# A nanobody against a PadR-type regulator, edit by edit

What must a binder cope with here? The target is a PadR N-terminal domain-containing protein, a transcription regulator from Virgisporangium aliadipatigenens. Its site mixes small alanines, positively charged lysines and arginines, a histidine, and a loop carrying phenylalanine and tryptophan. Greasy, charged and hydrogen-bonding surfaces lie side by side, so no single kind of side chain can suit all of it.

Target sequence: MRRTTATMKVLTLLAKAGVEDRLWGRRICQLTNLGPGSVYPILERLEREGFVRGYRETEAPSGRPRRRYYELTRDGRLELAEAHATSVRATNGARRSTSFGWAP

The binder is a nanobody, whose three variable loops (CDR1, CDR2 and CDR3) sit on a framework.

Starting binder sequence: QVQLQESGGGLVQPGGSLRLSCAASGSTLSDYINGWYRQAPGKQREPVAISFNPGIIDYAEPVKGRFTISRDNAQNKVYLQMNSLKPEDTAVYYCWLFNVRTLKSSWGQGTQVTVSS

Here is the predicted structure of the unmutated complex.
Amino acid sequence: MRRTTATMKVLTLLAKAGVEDRLWGRRICQLTNLGPGSVYPILERLEREGFVRGYRETEAPSGRPRRRYYELTRDGRLELAEAHATSVRATNGARRSTSFGWAP
Amino acid sequence: QVQLQESGGGLVQPGGSLRLSCAASGSTLSDYINGWYRQAPGKQREPVAISFNPGIIDYAEPVKGRFTISRDNAQNKVYLQMNSLKPEDTAVYYCWLFNVRTLKSSWGQGTQVTVSS
Repeated sequence: MRRTTATMKVLTLLAKAGVEDRLWGRRICQLTNLGPGSVYPILERLEREGFVRGYRETEAPSGRPRRRYYELTRDGRLELAEAHATSVRATNGARRSTSFGWAP
Repeated sequence: QVQLQESGGGLVQPGGSLRLSCAASGSTLSDYINGWYRQAPGKQREPVAISFNPGIIDYAEPVKGRFTISRDNAQNKVYLQMNSLKPEDTAVYYCWLFNVRTLKSSWGQGTQVTVSS
């Protein structure tokens, strides 16, 4: 996974989200101070790589579209944790989702 | 800038217990993801336990059921309770805080845990 500042902001925000703080694309833009041109490609890539899961709101209040919520997967949490380890091996990108002590 | 000081490491027999403590100064814990990492000789530093928010805690598979991360916000401390210790748990243990607003990590200096018969 590429670890740009924008990507790390999105990952870290999702890592802090609890059950009461479900996050959707525009909310992520607001909280990270990043535009949709940055946030949505990041979310799409992270979802494709298995680090983020998206799901649709089943019932939306009238007057707005249904939201797509996002949350970290276990692999996403592991990737964030490895990004902060000192002396991490240079091969940690695509093949590191289950390294050192994390089980599939 | 946050400063971290670990304590509670030492030598213990297999099956024993230790409680690691990490005192944080310079900021409150409420804005941080917190955790413990370890580094065994000749190995890379690896995550052991990470608290991402209240109710989301991930443990490394080898320590699940044996280690428990917790924190005391009033005392600004993070803890790692280590039970049923094994020789493969021998490592330097590091306290870690990550500020979600600044995207900066703070690390302690490490505390040695040695498990030997």

Both chains are numbered sequentially. Structures and binding verdicts alike come from computation, not from experiments, and whether any of these designs really binds is unknown. Each step is compared with the working design, the best so far.

## Alanine in place of Ser30, aspartate in place of Asn53

Is predicted binding increased, decreased or unchanged when the working design takes alanine in place of Ser30 in CDR1 and aspartate in place of Asn53 in CDR2? Ser30 only grazes the target's Lys16. Asn53 rests against Lys16 and hydrogen-bonds to the backbone of Lys16 and Ala17.

Decreased, by prediction, and the working design stays as it is. The model finds no trustworthy placement for either new residue. A negative charge might be expected to suit Lys16, so the contacts leave this result unexplained.

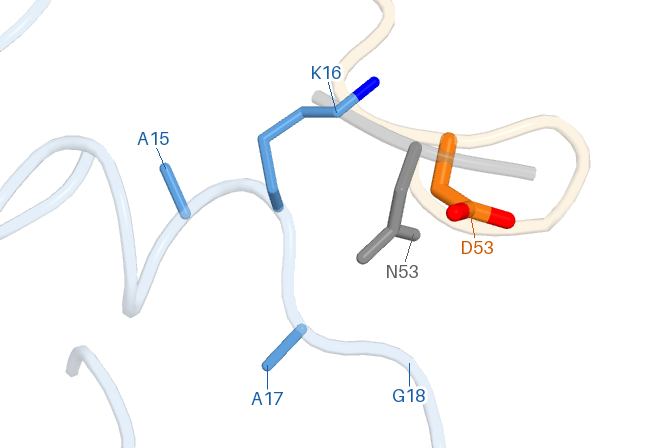
Aspartate in place of Asn53, laid onto the earlier pose, near target Ala15, Lys16, Ala17 and Gly18; old side chain gray, new one orange, target blue. Here and below, any dashes link polar atoms that lie close in one sampled model; the description keeps to bonds found in a majority of the models.

## Histidine in place of Asn53, asparagine in place of Val100

Weaker or stronger: the binder with histidine in place of Asn53 and asparagine in place of Val100? Asn53 has the Lys16 and Ala17 contacts just described. Val100, in CDR3, lies against the target's Thr12 and Lys16.

Weaker, the model predicts, and neither edit is kept. Again no reliable placement emerges. Asparagine is more polar than valine and histidine bulkier than asparagine, so either may fit poorly, but the pair cannot be separated.

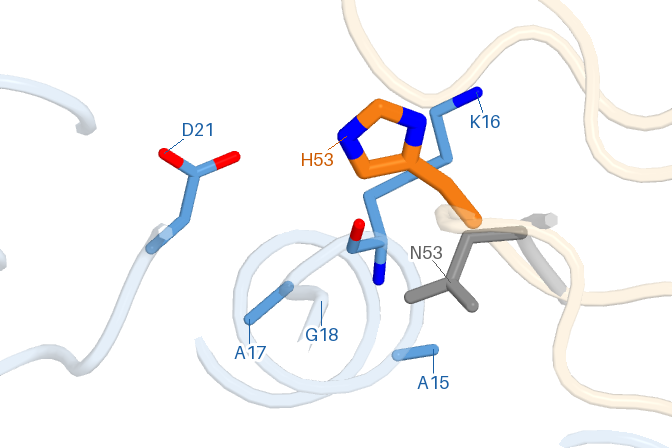
Histidine in place of Asn53, laid onto the earlier pose, near target Ala15, Lys16, Ala17, Gly18 and Asp21.

## Glycine in place of Phe98

Could glycine in place of Phe98 cost the binder some of its grip on the target? This CDR3 phenylalanine presses against the target's Thr12 and His84.

No, the predicted grip stays about as before, and the working design keeps Phe98. Glycine merely brushes His84. With the ring gone and the verdict level, the phenylalanine probably adds little net benefit here.

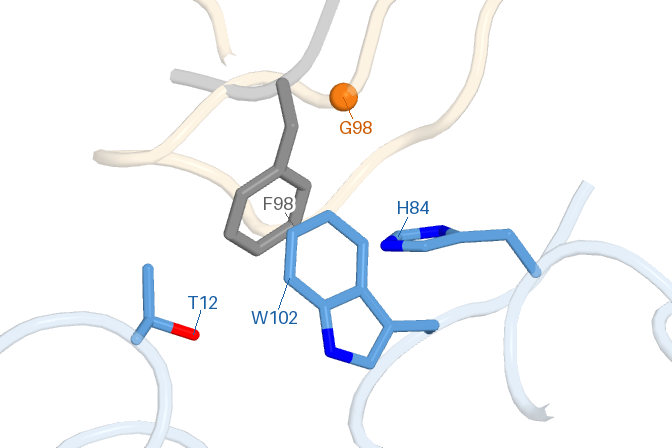
Glycine in place of Phe98, near target Thr12, His84 and Trp102.

## Serine in place of Trp96

Does serine in place of Trp96 leave predicted binding increased, decreased or unchanged? Trp96, also in CDR3, lies against the target's His84.

Increased, by prediction, so Ser96 joins the working design. Serine hydrogen-bonds to His84, while the binder's Tyr37 now leans on His84 and its Pro47 on the target's Glu82. A small polar side chain may let neighbors settle closer.

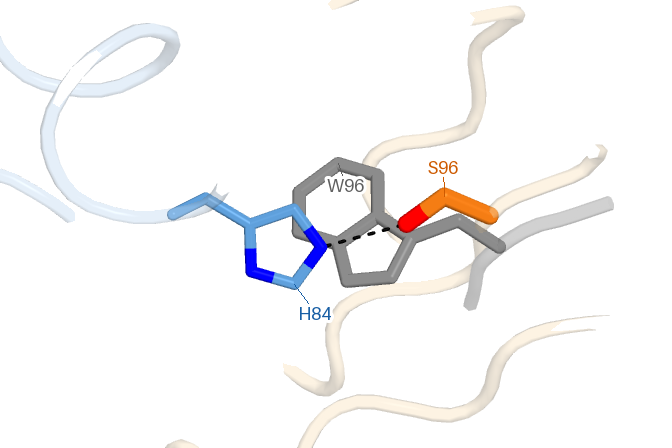
Serine in place of Trp96, near target His84.

## Leucine in place of Asn53, glycine in place of Phe98

Weaker or stronger: the binder with leucine in place of Asn53 and glycine in place of Phe98? In the working design Asn53 rests on Lys16, and Phe98 on Thr12 and His84.

Weaker, in the model's estimate, and both edits are dropped. Leucine still covers Lys16, but Gly98 has no steady contact. Since glycine alone at 98 is about neutral in the earlier Trp96 background, suspicion leans toward leucine, which lacks asparagine's polar group. The pairing leaves that unproven.

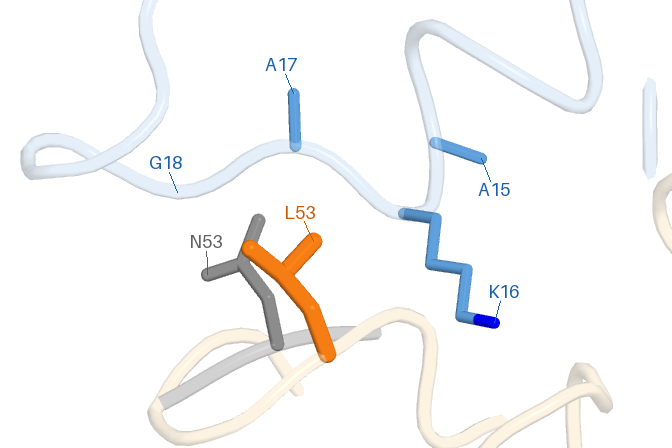
Leucine in place of Asn53, near target Ala15, Lys16, Ala17 and Gly18.

## Leucine in place of Phe98, glycine in place of Leu103

Could leucine in place of Phe98, together with glycine in place of Leu103, cost the binder some of its grip? Both positions are in CDR3. Phe98 meets Thr12 and His84, and Leu103 covers the target's Lys9 and Thr12.

No, the computed grip is about the same, and the working design does not change. Leu98 reaches Thr12 and Phe100, while Gly103 skims Ser99, Phe100 and Trp102. Hydrogen bonds from Tyr37 to the backbone of Ala81 and from Ser105 to His84 disappear, so the contacts alone do not explain the level verdict.

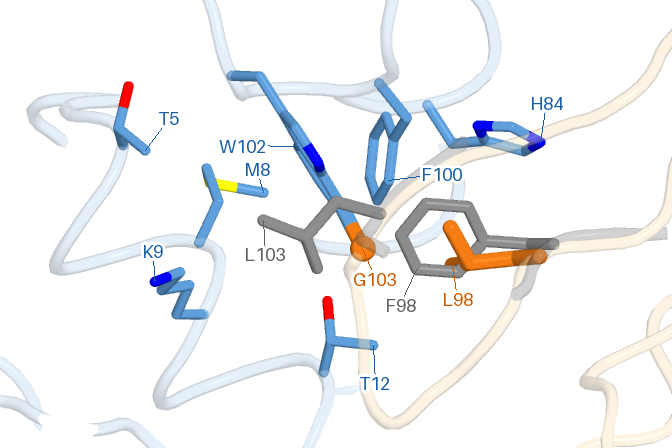
Leucine in place of Phe98 and glycine in place of Leu103, near target Thr5, Met8, Lys9, Thr12, His84, Phe100 and Trp102.

## Glutamate in place of Phe52

With glutamate in place of Phe52, is predicted binding increased, decreased or unchanged? Phe52, in CDR2, lies across the target's Ala15 and Arg77.

Decreased, according to the model, and Phe52 stays. Glutamate forms a salt bridge with Arg77 but loses Ala15, and the whole binder adopts a different pose. The new charge pair probably does not repay the lost aromatic surface.

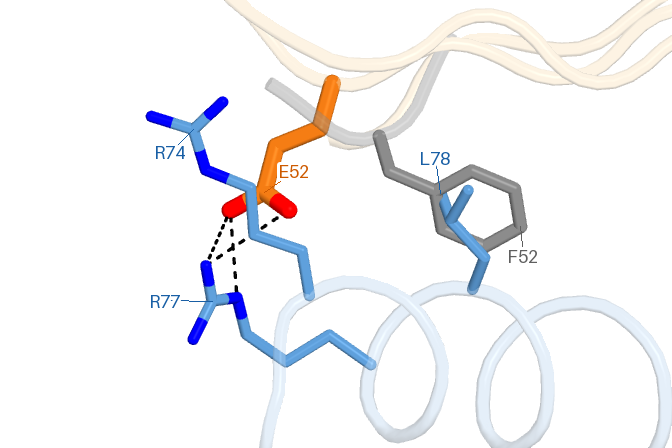
Glutamate in place of Phe52, with the old binder laid onto the new pose, near target Arg74, Arg77 and Leu78.

## Alanine in place of Asn53, arginine in place of Ser105

Weaker or stronger: the binder with alanine in place of Asn53 and arginine in place of Ser105? Asn53 rests on Lys16, and Ser105, in CDR3, hydrogen-bonds to His84.

Much weaker, by prediction, and neither edit goes forward. The model cannot place either residue with confidence. Arginine brings bulk and positive charge to a site already rich in positive charge, a plausible cause, though alanine's share is unknown.

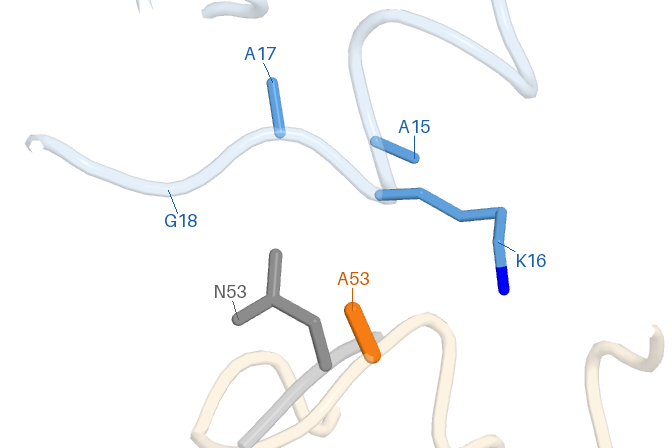
Alanine in place of Asn53, near target Ala15, Lys16, Ala17 and Gly18.

## Tryptophan in place of Phe52, asparagine in place of Phe98

Could tryptophan in place of Phe52, with asparagine in place of Phe98, cost the binder some of its grip? Phe52 covers Ala15 and Arg77, and Phe98 touches Thr12 and His84.

No, the predicted grip tightens, and both edits enter the working design. Trp52 covers Ala15, Arg77, Leu80 and Ala81, while Asn98 only skims Thr12 and His84. The pose shifts: Asp58 gains contact with Leu78, but the hydrogen bonds of Tyr37 and Ser105 are lost. Tryptophan's larger aromatic surface is the likelier source of the gain, though the pair is untested apart.

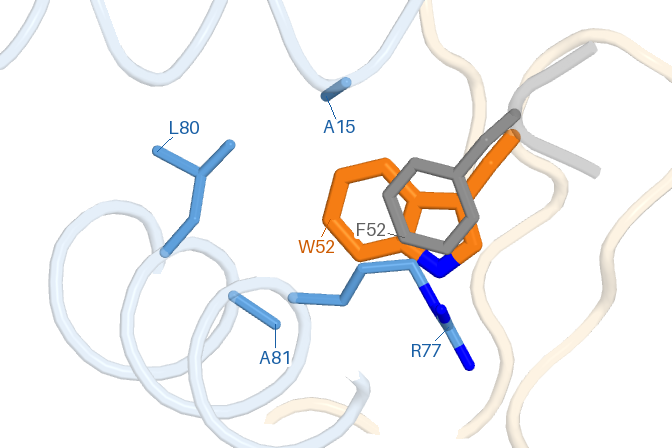
Tryptophan in place of Phe52, near target Ala15, Arg77, Leu80 and Ala81.

## Serine in place of Tyr32, glycine in place of Pro54

Is predicted binding increased, decreased or unchanged by serine in place of Tyr32 and glycine in place of Pro54? Tyr32, in CDR1, grazes Lys16, and Pro54, in CDR2, sits on the target's Gly18.

Unchanged, or nearly so, by prediction, and the working design stands. Both new residues lack steady contact. The pose shifts so that Ile33 and Trp52 reach Trp102, and Leu103 trades Lys9 for Lys16. These new contacts may offset the losses.

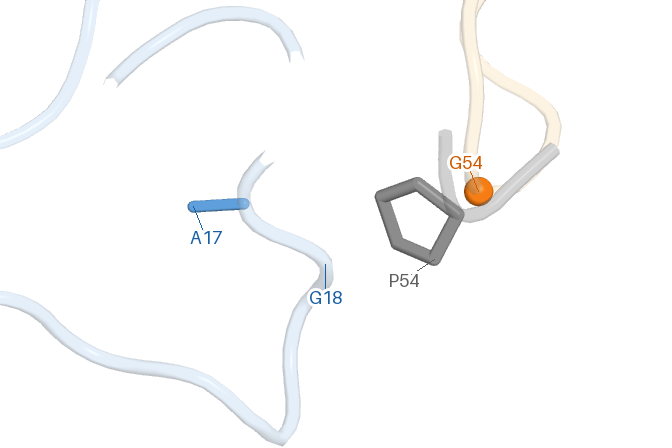
Glycine in place of Pro54, near target Ala17 and Gly18.

## Isoleucine in place of Asn53, alanine in place of Ser105

Weaker or stronger: the binder with isoleucine in place of Asn53 and alanine in place of Ser105? Here Asn53 rests on Lys16 and hydrogen-bonds to its backbone, while Ser105 only skims His84.

Neither, the model predicts, and the edits are set aside. Ile53 grazes Ala15, Lys16 and Ala17, and Ala105 grazes His84. Leu103 again moves from Lys9 to Lys16 as the pose shifts, which may compensate for the lost hydrogen bond.

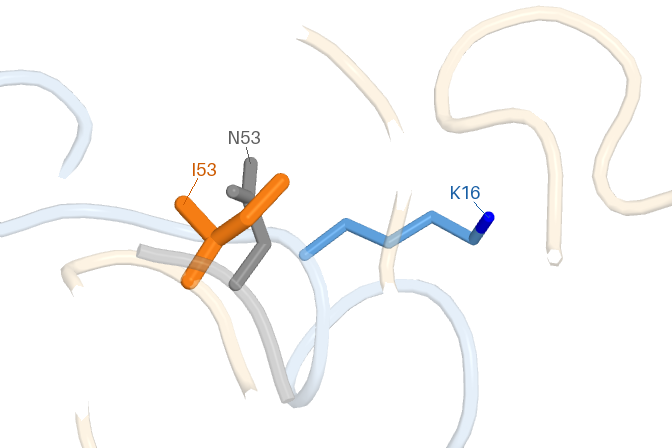
Isoleucine in place of Asn53, near target Lys16.

## Threonine in place of Tyr32, tyrosine in place of Asn99

Could threonine in place of Tyr32 and tyrosine in place of Asn99 cost the binder some of its grip? Tyr32 grazes Lys16, and Asn99, in CDR3, grazes Thr12.

No, the modelled grip stays about as before, and neither edit is adopted. Residue 32 now hydrogen-bonds to Lys16 through its own backbone, Tyr99 finds no steady contact, and Asp58 loses Leu78. Both side chains seem to matter little at these edges.

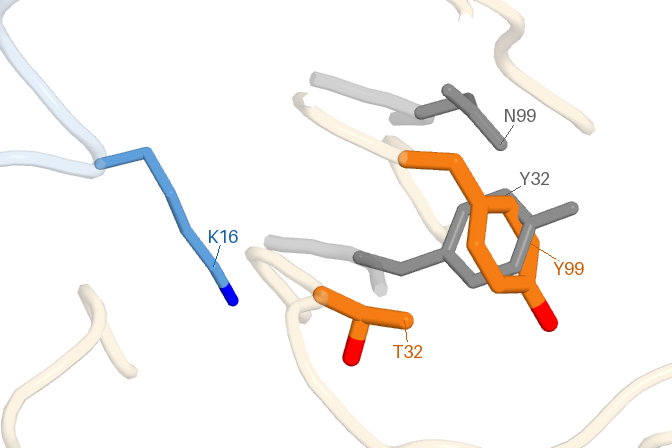
Threonine in place of Tyr32 and tyrosine in place of Asn99, with the old binder laid onto the new pose, near target Lys16.

## Methionine in place of Ile33, phenylalanine in place of Asn98

Do methionine in place of Ile33 and phenylalanine in place of Asn98 leave predicted binding increased, decreased or unchanged? Ile33, in CDR1, brushes Thr12, Ala15 and Lys16, and Asn98 brushes Thr12 and His84.

Decreased, by prediction, so the working design keeps Ile33 and Asn98. Yet Met33 settles on Ala15, Phe98 on Thr12, His84 and Trp102, and Arg45 on Val88, with only Asp58's contact to Leu78 lost. The contacts do not explain the drop.

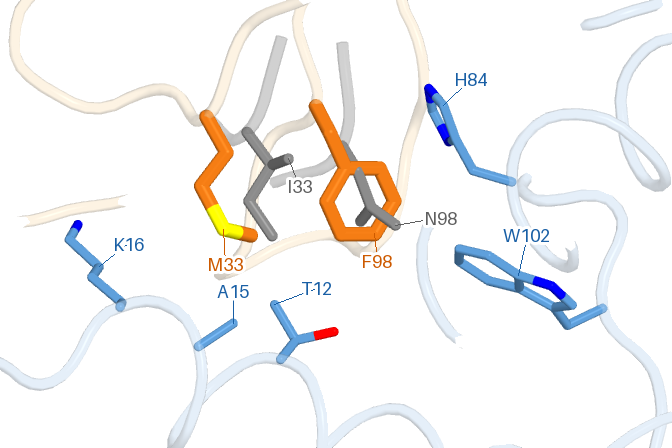
Methionine in place of Ile33 and phenylalanine in place of Asn98, near target Thr12, Ala15, Lys16, His84 and Trp102.

## Aspartate in place of Gly55, glutamine in place of Asn99

Weaker or stronger: the binder with aspartate in place of Gly55 and glutamine in place of Asn99? Gly55, in CDR2, has no steady contact, and Asn99 only grazes Thr12.

Much stronger, by prediction, and both edits are carried forward. Asp55 hydrogen-bonds to the backbone of the target's Val19 and lies against it, while Gln99 touches nothing steadily. In the shifted pose, Asn53 hydrogen-bonds to the backbone of Ala15 and Ala17. The polar pairing of Asp55 with exposed backbone is a likely contributor, though the edits came together.

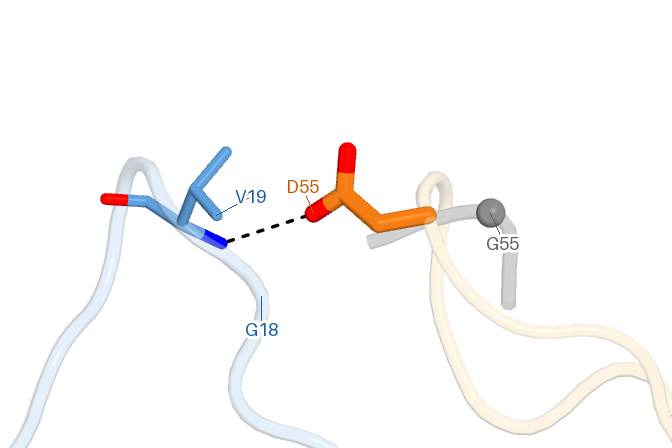
Aspartate in place of Gly55, with the old binder laid onto the new pose, near target Gly18 and Val19.

## Leucine in place of Ile56, leucine in place of Asp58

Could leucine in place of both Ile56 and Asp58 cost the binder some of its grip? In CDR2, Ile56 lies on Arg77, while Asp58 forms a salt bridge with Arg77 and touches Trp102.

Yes, the predicted grip loosens greatly, and both original residues remain. The two leucines still cover Arg77, but the salt bridge is gone, Ile33 leaves Lys16, and Asn53 loses contacts with Ala15 and Lys16. Removing the negative charge facing Arg77 is the likely main cost.

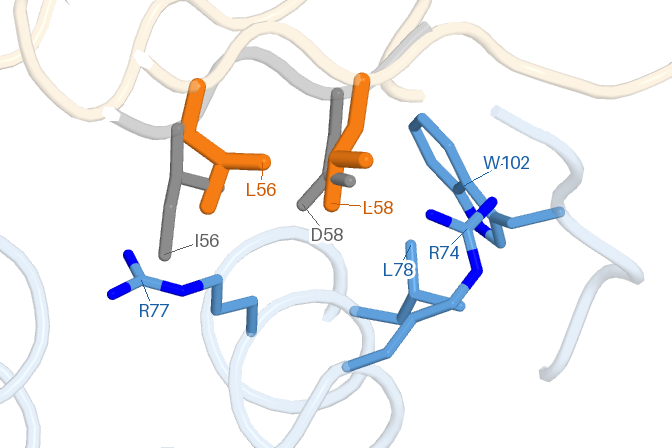
Leucine in place of Asp58 and Ile56, near target Arg74, Arg77, Leu78 and Trp102.

## Tryptophan in place of Ser96, serine in place of Arg101

Is predicted binding increased, decreased or unchanged by tryptophan in place of Ser96 and serine in place of Arg101? Both are CDR3 positions, and in the present pose neither residue has steady contact with the target.

Increased, in the model's view, and both edits join the working design. Trp96 lies on His84, Ser101 stays clear of the target, and Tyr37 regains its hydrogen bond to the backbone of Ala81. Aromatic contact with His84 may help, but the share of each edit is unknown.

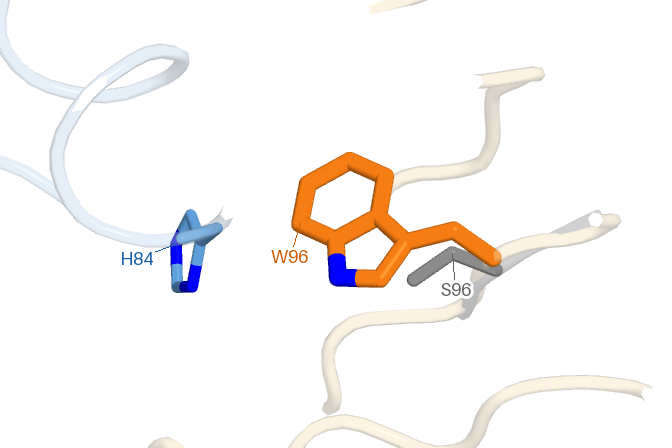
Tryptophan in place of Ser96, near target His84.

## Methionine in place of Asn53, tyrosine in place of Trp96

Weaker or stronger: the binder with methionine in place of Asn53 and tyrosine in place of Trp96? Asn53 hydrogen-bonds to the backbone of Ala15 and Ala17 and touches Lys16, Ala17 and Gly18. Trp96 lies on His84.

Much weaker, the model predicts, and the edits are rejected. Tyr96 both covers and hydrogen-bonds to His84, but Met53 keeps only Lys16, and Asp55 loses Val19. Methionine cannot replace asparagine's side-chain hydrogen bonds, a likely part of the cost.

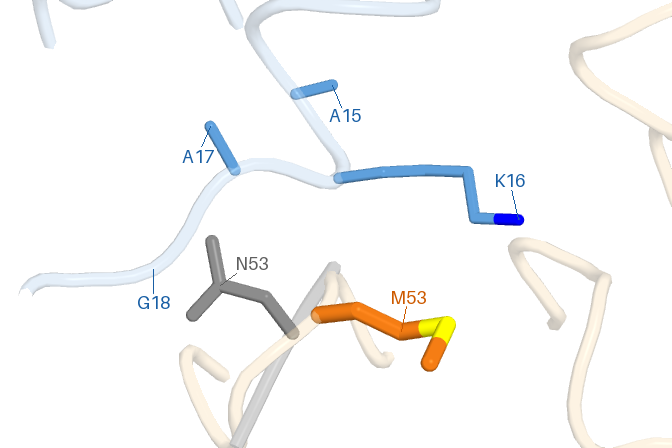
Methionine in place of Asn53, near target Ala15, Lys16, Ala17 and Gly18.

## Glutamate in place of Ile33

Could glutamate in place of Ile33 cost the binder some of its grip? Ile33 rests on Lys16.

Yes, the predicted grip loosens, and Ile33 stays. Glutamate merely skims Thr12, Ala15, Lys16 and His84, while Asn53 loses Ala17 and Gly18 and Asp55 no longer lies against Val19. A charged side chain probably suits this partly greasy spot poorly, even near a lysine.

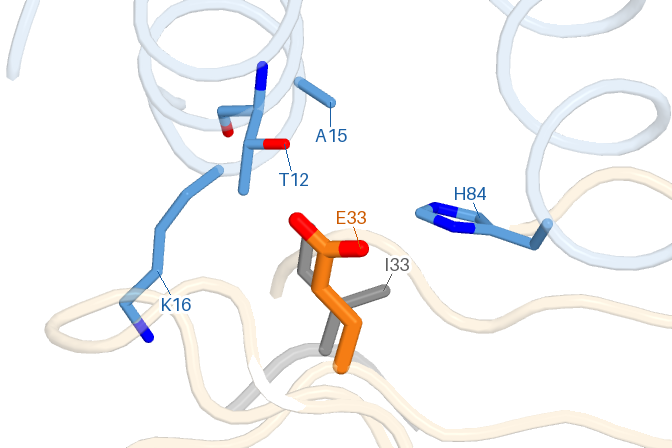
Glutamate in place of Ile33, near target Thr12, Ala15, Lys16 and His84.

## Where the working design ends up

Which design is best overall? It is the one carrying Trp52, Asp55, Asn98, Gln99 and Ser101, with tryptophan back at 96. It is predicted to bind far better than the starting design.

Final binder sequence: QVQLQESGGGLVQPGGSLRLSCAASGSTLSDYINGWYRQAPGKQREPVAISWNPDIIDYAEPVKGRFTISRDNAQNKVYLQMNSLKPEDTAVYYCWLNQVSTLKSSWGQGTQVTVSS

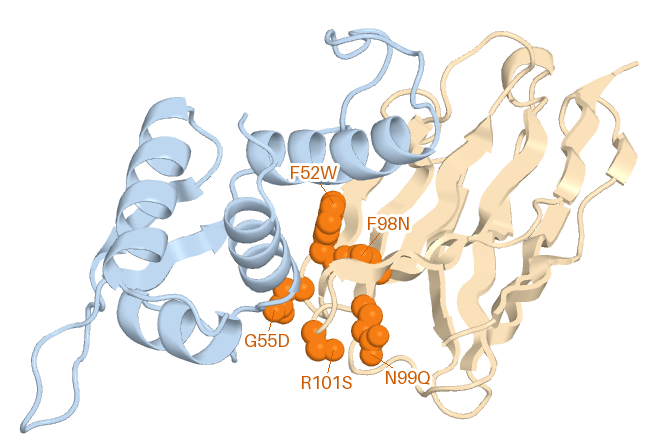
The whole final complex, target pale blue and binder pale orange, with the side chains that differ from the start as orange spheres.

## What does this target want from a binder?

The predictions favor a CDR2 that combines aromatic surface with well-placed polar groups. At 52, a broad aromatic side chain suits Ala15, Arg77, Leu80 and Ala81, and glutamate does not replace it. At 53, asparagine serves the exposed backbone around Ala15 and Ala17. No replacement tried there improves on it, though isoleucine, paired with another edit, comes out level. Aspartate at 55 appears to suit Val19's backbone, and aspartate at 58 answers Arg77's charge, though both were tested only in pairs.

At 33, isoleucine is favored and glutamate is disfavored. CDR3 needs more caution. Residue 96 meets His84, but serine and tryptophan each help in different surroundings. At 98, a large greasy side chain seems unnecessary. Positions 32 and 54 tolerate the changes tried, and 99 seems similarly forgiving.

What should a designer avoid? Chiefly, giving up the negative charge facing Arg77 or the hydrogen-bonding side chain at 53, and adding positive charge near His84, although the evidence for that last warning comes from a paired edit. Extra contacts alone are no guarantee of a better prediction.